Changing a minibinder against peptide deformylase, residue by residue

The target is bacterial peptide deformylase, the enzyme that removes the formyl group from newly made proteins. Nothing here comes from a binding experiment: every structure and every outcome is computed.

Target sequence: MAVKKVLQYGEKSLREPSKEVHKVSKKITELVQDLLDTMYAKNGVGLAAPQIGINLRVFVIDVSTNDEPLKPFVFINPKIIKKSGAIVCEEGCLSFPEAYAKAKRYKYVMVKALDIHGKPFVMEAFDGSLLARAIQHENDHLDGILFIDHCASRFEMDEVLKEHNLPPLEPDKLLDEPDIDKELEQEQSND

Starting design, a minibinder of 64 residues: MYKDLSLEELAEVLKEEFSHYKGSDVKPAKKNGIEFVLVTAINSRGELEFIRYYNPDDFDDIDF

Predicted structure:
């Protein structure tokens, strides 16, 4: 129901893990609406609850065009249950104003979640598409992981952060991300 | 909701849900013994999205 302030990189709460939703109540449906209002007002493809200061496991995504009725995806208590492949694509994030950099993502993801009515669903997105990458991007926020943590080049990421007056990249982390070199070897072995 | 629907019923629900996406197509399908509904649609960048929706019961070892 309102456009909320989006927390910027450097705010400690963006690094905190989010808690599961126990019931899809009015508070949760209002949270979803706040996420949608904020995402659309700022021209985002997705937004996770921690980015507006609510550390609950909820995010929204809309990959449709602006000239059609909006129909977002709502993910409550999401979990990526299968993933494979590798792709490197440029990403941005509303918590990193005007900063874009290449990030490593799985090409294929299967996710389970609850919808806005509290009903379970399982879906799979393919080919490193915008939706497939957005699901991973938003799900990471729920674990305090930011897209810069998956950067393809730490040097280039540091340059982008500096250019945009954002804090420098943090020390290396152990991450759940694809091994780009291993995926290339597997593709070559399928002669 | 999806667990209570036949494959064809799920496809009809998803067809309605994706009706606003350009070039959308929704059809039942099967691979390796597992049924799903395949959704294809064009996203805001003019690219194809390929999405498979599964019956949650086919993943009984997964808590929701």
């Amino acid at each position: 129901m309102a456009v909320k302030k989006v927390l910027q990189y450097g705010e400690k709460s963006l690094r905190e893990p989010s808690k599961e939703v126990h019931k899809v109540s009015k508070k949760i449906t209002e949270l979803v609406q706040d996420l949608l209002d904020t995402m659309y007002a700022k021209n985002g493809v997705g937004l996770a609850a921690p980015q507006i200061g609510i550390n609950l496991r909820v995010f929204v995504i809309d990959v449709s065009t602006n000239d059609e009725p909006l129909k977002p995806f709502v993910f409550i208590n999401p979990k990526i249950i299968k993933k494979s492949g590798a792709i490197v694509c440029e990403e941005g994030c509303l918590s990193f104003p005007e900063a874009y950099a290449k990030a490593k993502r799985y090409k294929y993801v299967m996710v389970k979640a609850l919808d806005i009515h509290g009903k379970p669903f399982v879906m799979e997105a393919f080919d490193g598409s915008l939706l497939a990458r957005a699901i991973q991007h938003e799900n990471d926020h729920l674990d305090g992981i930011l897209f810069i943590d998956h950067c393809a080049s730490r040097f280039e990421m540091d340059e982008v952060l500096k250019e945009h007056n954002l804090p420098p990249l943090e020390p290396d982390k152990l991450l759940d991300e694809p091994d780009i070199d291993k995926e290339l070897e597997q593709e070559q072995s399928n002669d | 909701m999806y667990k209570d629907l036949s494959l064809e019923e799920l496809a009809e629900v998803l067809k309605e849900e994706f009706s606003h996406y350009k070039g959308s197509d929704v059809k039942p399908a099967k691979k390796n013994g597992i049924e799903f509904v395949l959704v294809t649609a064009i996203n805001s960048r003019g690219e194809l999205e390929f999405i498979r929706y599964y019956n949650p019961d086919d993943f009984d070892d997964i808590d929701f």

The binder lays its third strand alongside the target, with F50, R52 and Y54 making backbone hydrogen bonds to the target's F126, E124 and V122. The binder's E49 reaches the target's S129 to L131, while F18, on its first helix, rests on the target's F73. Binder loops meet the target's V63 and S64, and the tail, from F59 to F64, lies over the target's I81, M110, K112, P120 and V122.

The first mutant, G23S, alters a loop glycine with no lasting target contact. Is it predicted to hold the target more firmly than the starting design does?

Result: Yes, more firmly, and G23S is carried forward. The serine makes no lasting contact either. Nearby, the binder's E16 gains a salt bridge to the target's K71, and its H20 trades packing on the target's P69 for a hydrogen bond to the target's S64. Serine is less flexible than glycine and may steady the loop.

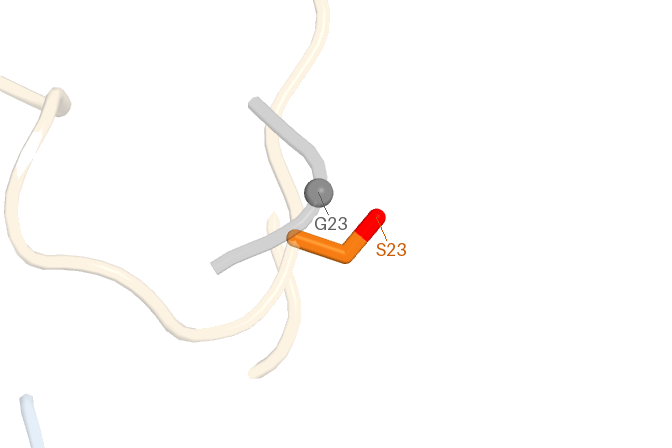
G23S, with no target residue near enough to draw; in the close-ups the old side chain is gray, the new one orange and target residues blue. Here and below, any dashes link polar atoms that lie close in one sampled model; the text goes by what most predictions agree on, which may be fewer bonds.

The binder's terminal F64 lies against the target's K112, A113, L114 and P120. Is the F64V mutant predicted to bind worse than the best design so far?

Result: Yes, worse, so F64 stays. The binder takes a different pose, in which valine only grazes the target's K82. A short, branched side chain probably cannot cover the surface that the ring did.

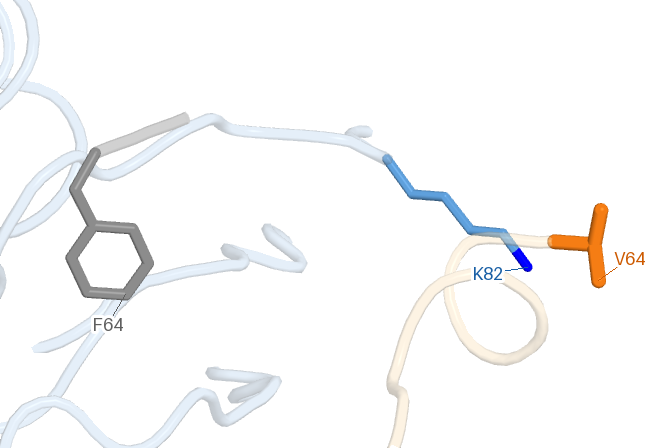
F64V and the target's K82, with the old binder overlaid on the new pose.

On the third strand, the binder's F50 pairs its backbone with the target's F126 and packs against F126 and D127. Could F50I strengthen the modelled binding?

Result: Yes, it likely does, and F50I joins G23S in the best design so far. Isoleucine keeps the backbone bond and the packing on F126 but leaves D127, and the binder's tail loses some contacts. The contacts do not explain the gain; isoleucine's natural preference for strands might.

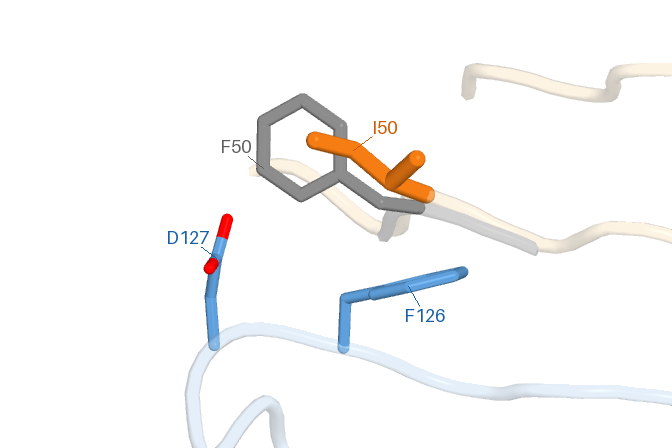
F50I beside the target's F126 and D127.

The binder's loop residue R45 packs on the target's L130, close to the like charge of the target's R133. With R45F, does predicted binding drop?

Result: Yes, it drops, and R45 is kept. Phenylalanine still packs on L130 and removes the pairing of positive charges, so the loss has no obvious cause at this spot. Farther off, the binder's P56 loses touch with the target's F121.

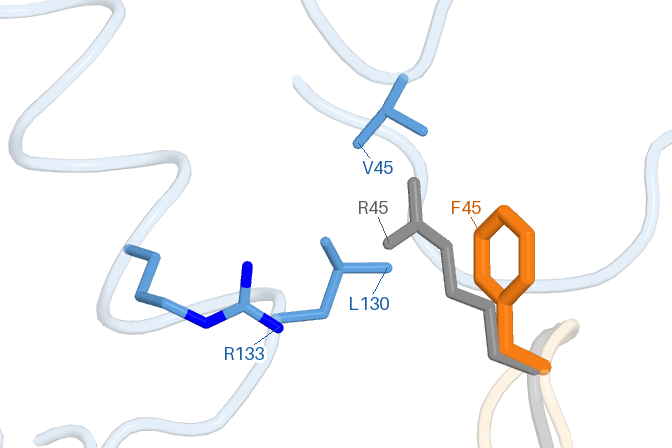
R45F with the target's V45, L130 and R133.

F18, on the binder's first helix, rests against the target's F73. Does F18V leave the target more firmly bound in the model?

Result: No, far less firmly, and the change is dropped. Valine hardly reaches F73. The binder's I51 picks up contact with that ring, but its I62 and D63 let go of the target's K112. The loss of packing between two aromatic rings is a plausible cause, and valine also suits helices poorly.

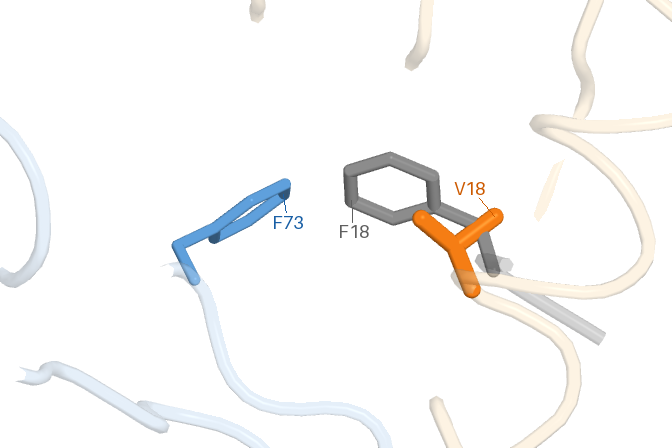
F18V next to the target's F73.

In the best design so far, the binder's F64 sits on the target's K112 and P120. Is the F64Y mutant expected to be a worse binder?

Result: No, it is about equivalent, and F64 remains. Tyrosine packs on the same residues. Set beside the valine mutant, this suggests that a large ring serves the position and that an added hydroxyl matters little.

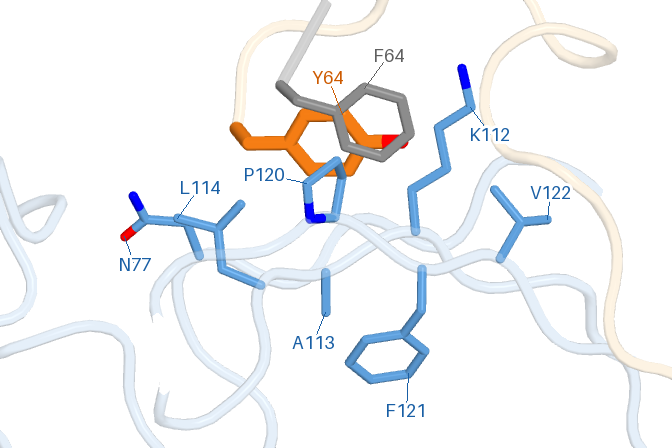
F64Y among target residues including K112, P120 and V122.

Earlier in the tail, the binder's F59 covers the target's M110 and V122. Could F59V boost predicted binding?

Result: No, binding likely stays level, and the change is not adopted. Valine keeps V122 but loses M110, and the tail's hold on the target's K112 loosens. The binder's F64 now packs on the target's M110 and K82, which may make up for the missing ring.

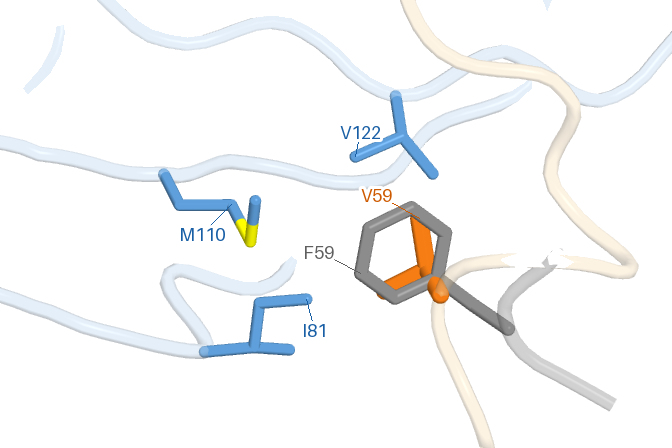
F59V with the target's I81, M110 and V122.

The binder's helix residue E16 only brushes the target's K71 in the best design so far. Does computed binding fall with E16Y?

Result: No, it holds about steady, so E16 stays. Tyrosine packs against K71, while the binder's P56 loses contact with the target's F121. A ring lying along the lysine may be worth about as much as a loosely placed opposite charge.

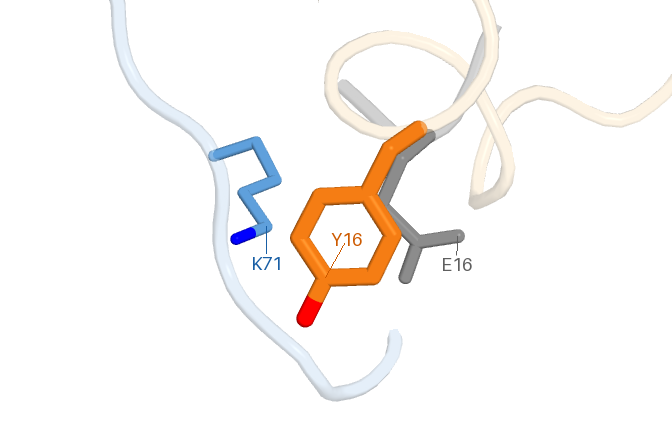
E16Y beside the target's K71.

Y53, on the binder's third strand, packs against the target's M123. Is Y53S predicted to give a firmer hold?

Result: No, a far weaker one, and Y53 is retained. The mutant cannot be placed on the target with confidence, so its contacts are unknown. Small, polar serine would probably leave the greasy methionine poorly covered.

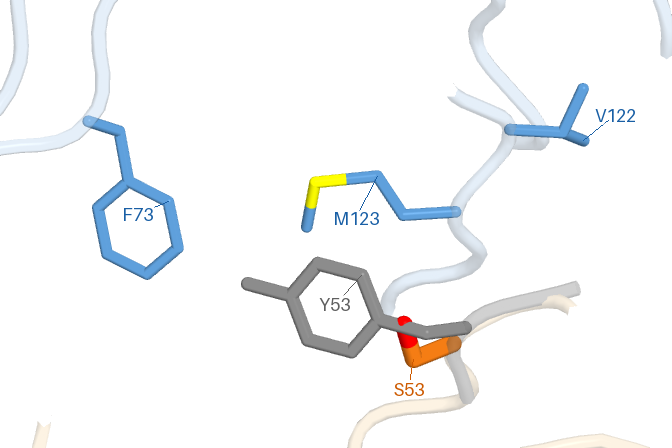
Y53S overlaid on the earlier design's pose, with the target's F73, V122 and M123.

Y53R swaps the same tyrosine, the partner of the target's M123, for a long, positively charged side chain. Is this mutant worse in the prediction than the best design so far?

Result: Yes, far worse, and it is set aside. Again no reliable pose emerges. Length alone does not seem to replace the ring, and a charge is probably unwelcome on this nonpolar surface.

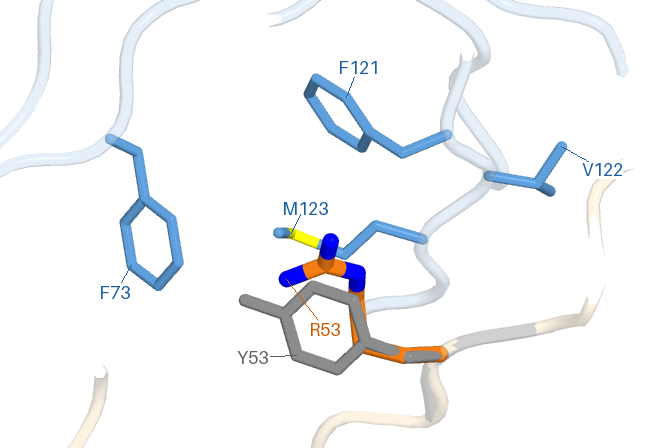
Y53R with the target's F73, F121, V122 and M123.

The binder's F18 touches the target's F73, and its F64 touches the target's K112 and P120. Could F18L and F64L together improve modelled binding?

Result: No, they likely reduce it greatly, and neither is kept. L18 still packs on F73, and the binder's Y53 gains contact with the target's F73 and F121, but L64 finds no stable partner. The blame cannot be divided, although the loss fits the valine mutants in suggesting a preference for rings at these positions.

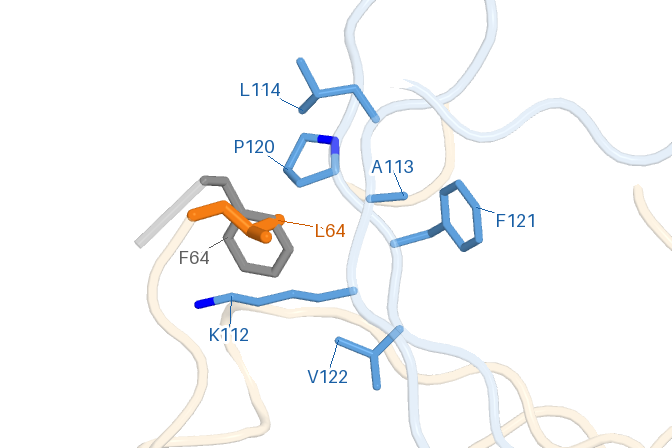
F64L, made together with F18L, near target residues including K112, P120 and V122.

The binder's Y53 lies on the target's M123, and its tail residue I62 on the target's K112. With Y53K and I62R combined, does predicted binding decline?

Result: Yes, steeply, and both are discarded. The model offers no trustworthy pose. Losing Y53 could be enough, given the serine and arginine mutants, so this says little about I62R itself.

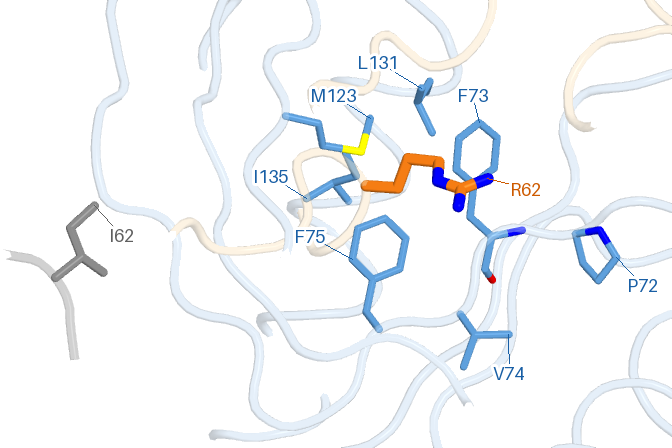
I62R, made together with Y53K and overlaid on the earlier design's pose, with target residues including F73, M123 and L131.

The binder's strand residue R52 makes both a backbone hydrogen bond and a salt bridge with the target's E124, and packs on E124 and F126. Is the target expected to be held more firmly after R52G?

Result: No, far less firmly, so R52 stays. The mutant's placement is too uncertain to read contacts from. Glycine has no side chain for the salt bridge or the packing, and its flexibility may also loosen the strand.

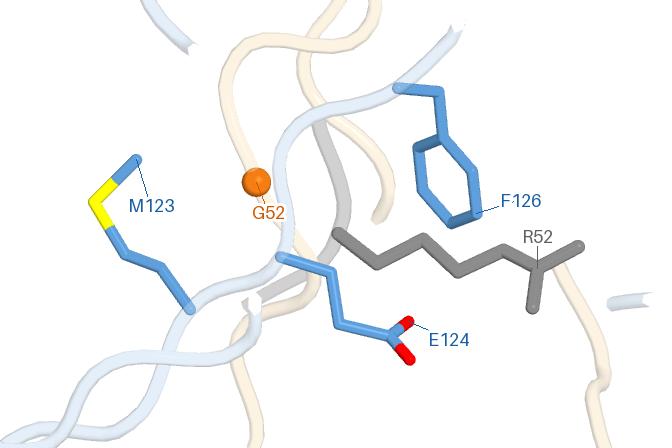
R52G overlaid on the earlier design's pose, with the target's M123, E124 and F126.

The binder's loop residue Y21 packs on the target's V63 and S64. Its E49 packs on the target's V63 and L131, and hydrogen bonds to S129 and the backbone of L130 and L131. Is a mutant with Y21D and E49D predicted to bind worse?

Result: Yes, far worse, and neither change survives. In a different pose, D21 forms a salt bridge with the target's K71, while D49 just skims the target's F73 and L131. Aspartate may be too short for the glutamate's hydrogen bonds, but losing the tyrosine could matter as much.

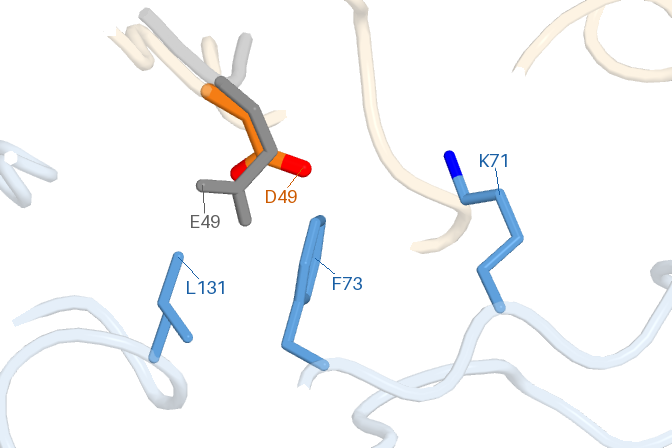
E49D, made together with Y21D, with the target's K71, F73 and L131 and the old binder overlaid on the new pose.

Near the start of the binder, K3 makes only glancing contact with the target's P120. Could K3R raise predicted affinity?

Result: No, it likely stays level, and K3 remains. Arginine packs on P120, and the binder's S44 and F64 pick up the target's T65 and A113, respectively. The charge is unchanged, and these peripheral contacts apparently add little.

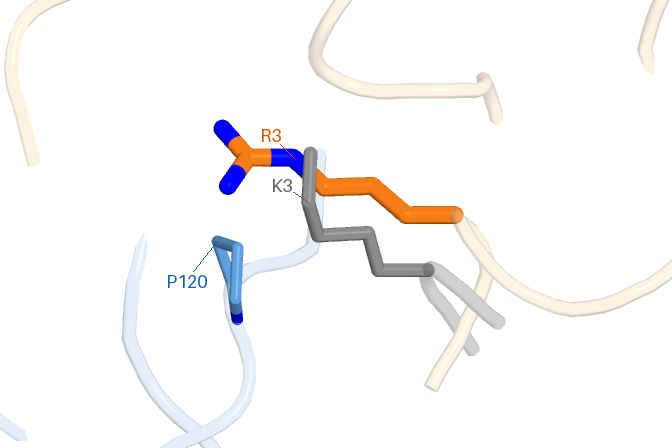
K3R next to the target's P120.

Neither D4, in the binder's opening loop, nor A41, on its second strand, keeps up any target contact. Does modelled binding drop with D4N and A41L together?

Result: No, it climbs, and both are carried forward. N4 stays clear of the target, and L41 lightly touches the target's V63. The pose shifts: the binder's F18 gains the target's K71, its H20 moves from the target's S64 and K71 to P69, and its Y21 leaves V63 and hydrogen bonds to the backbone of the target's T65. Leucine's bulk may reseat the loop, but neither change was tested alone.

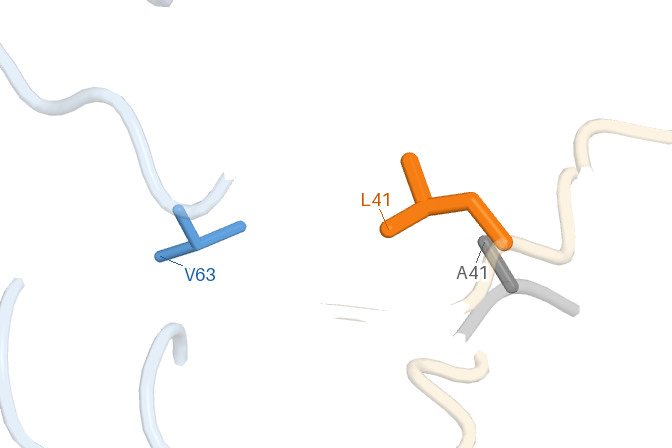
A41L, made together with D4N, beside the target's V63.

This mutant is the best design overall. It carries D4N, G23S, A41L and F50I, has a confidently modelled interface, and is predicted to bind far better than the start. Its S23 now hydrogen bonds to the target's E68, and its F64 rests on the target's K82.

Final design: MYKNLSLEELAEVLKEEFSHYKSSDVKPAKKNGIEFVLVTLINSRGELEIIRYYNPDDFDDIDF

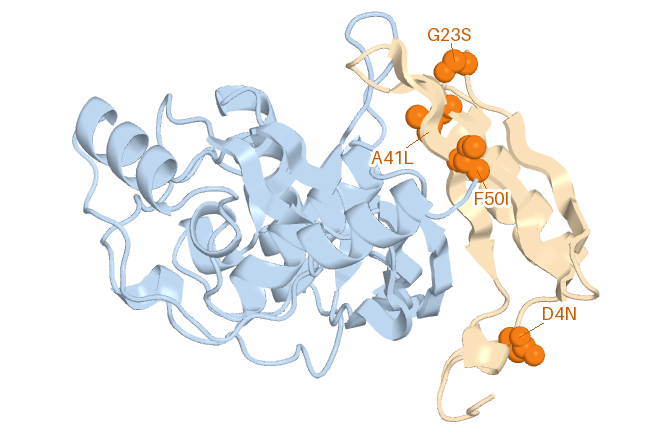
The whole final complex, with the target pale blue, the binder pale orange and the side chains that differ from the start shown as orange spheres.

What does this target want from a binder? The predictions favor a strand paired with the target's V122 to F126, carrying isoleucine at binder position 50, arginine at 52 to meet the target's E124, and an aromatic ring at 53 over the target's M123. They also favor phenylalanine at binder position 18 against the target's F73, and phenylalanine or tyrosine at 64, though the tail's seating varies. The binder's Y21 and E49 are worth keeping, with the caution that they were only changed together.

Away from the main contacts, the predictions favor serine at binder position 23 and the pairing of N4 with L41, while positions 3, 16 and 59 tolerate the changes tried. They argue against small or charged residues at 53, glycine at 52, valine at 18 or 64, and phenylalanine in place of the binder's R45, even though that arginine sits near a like charge.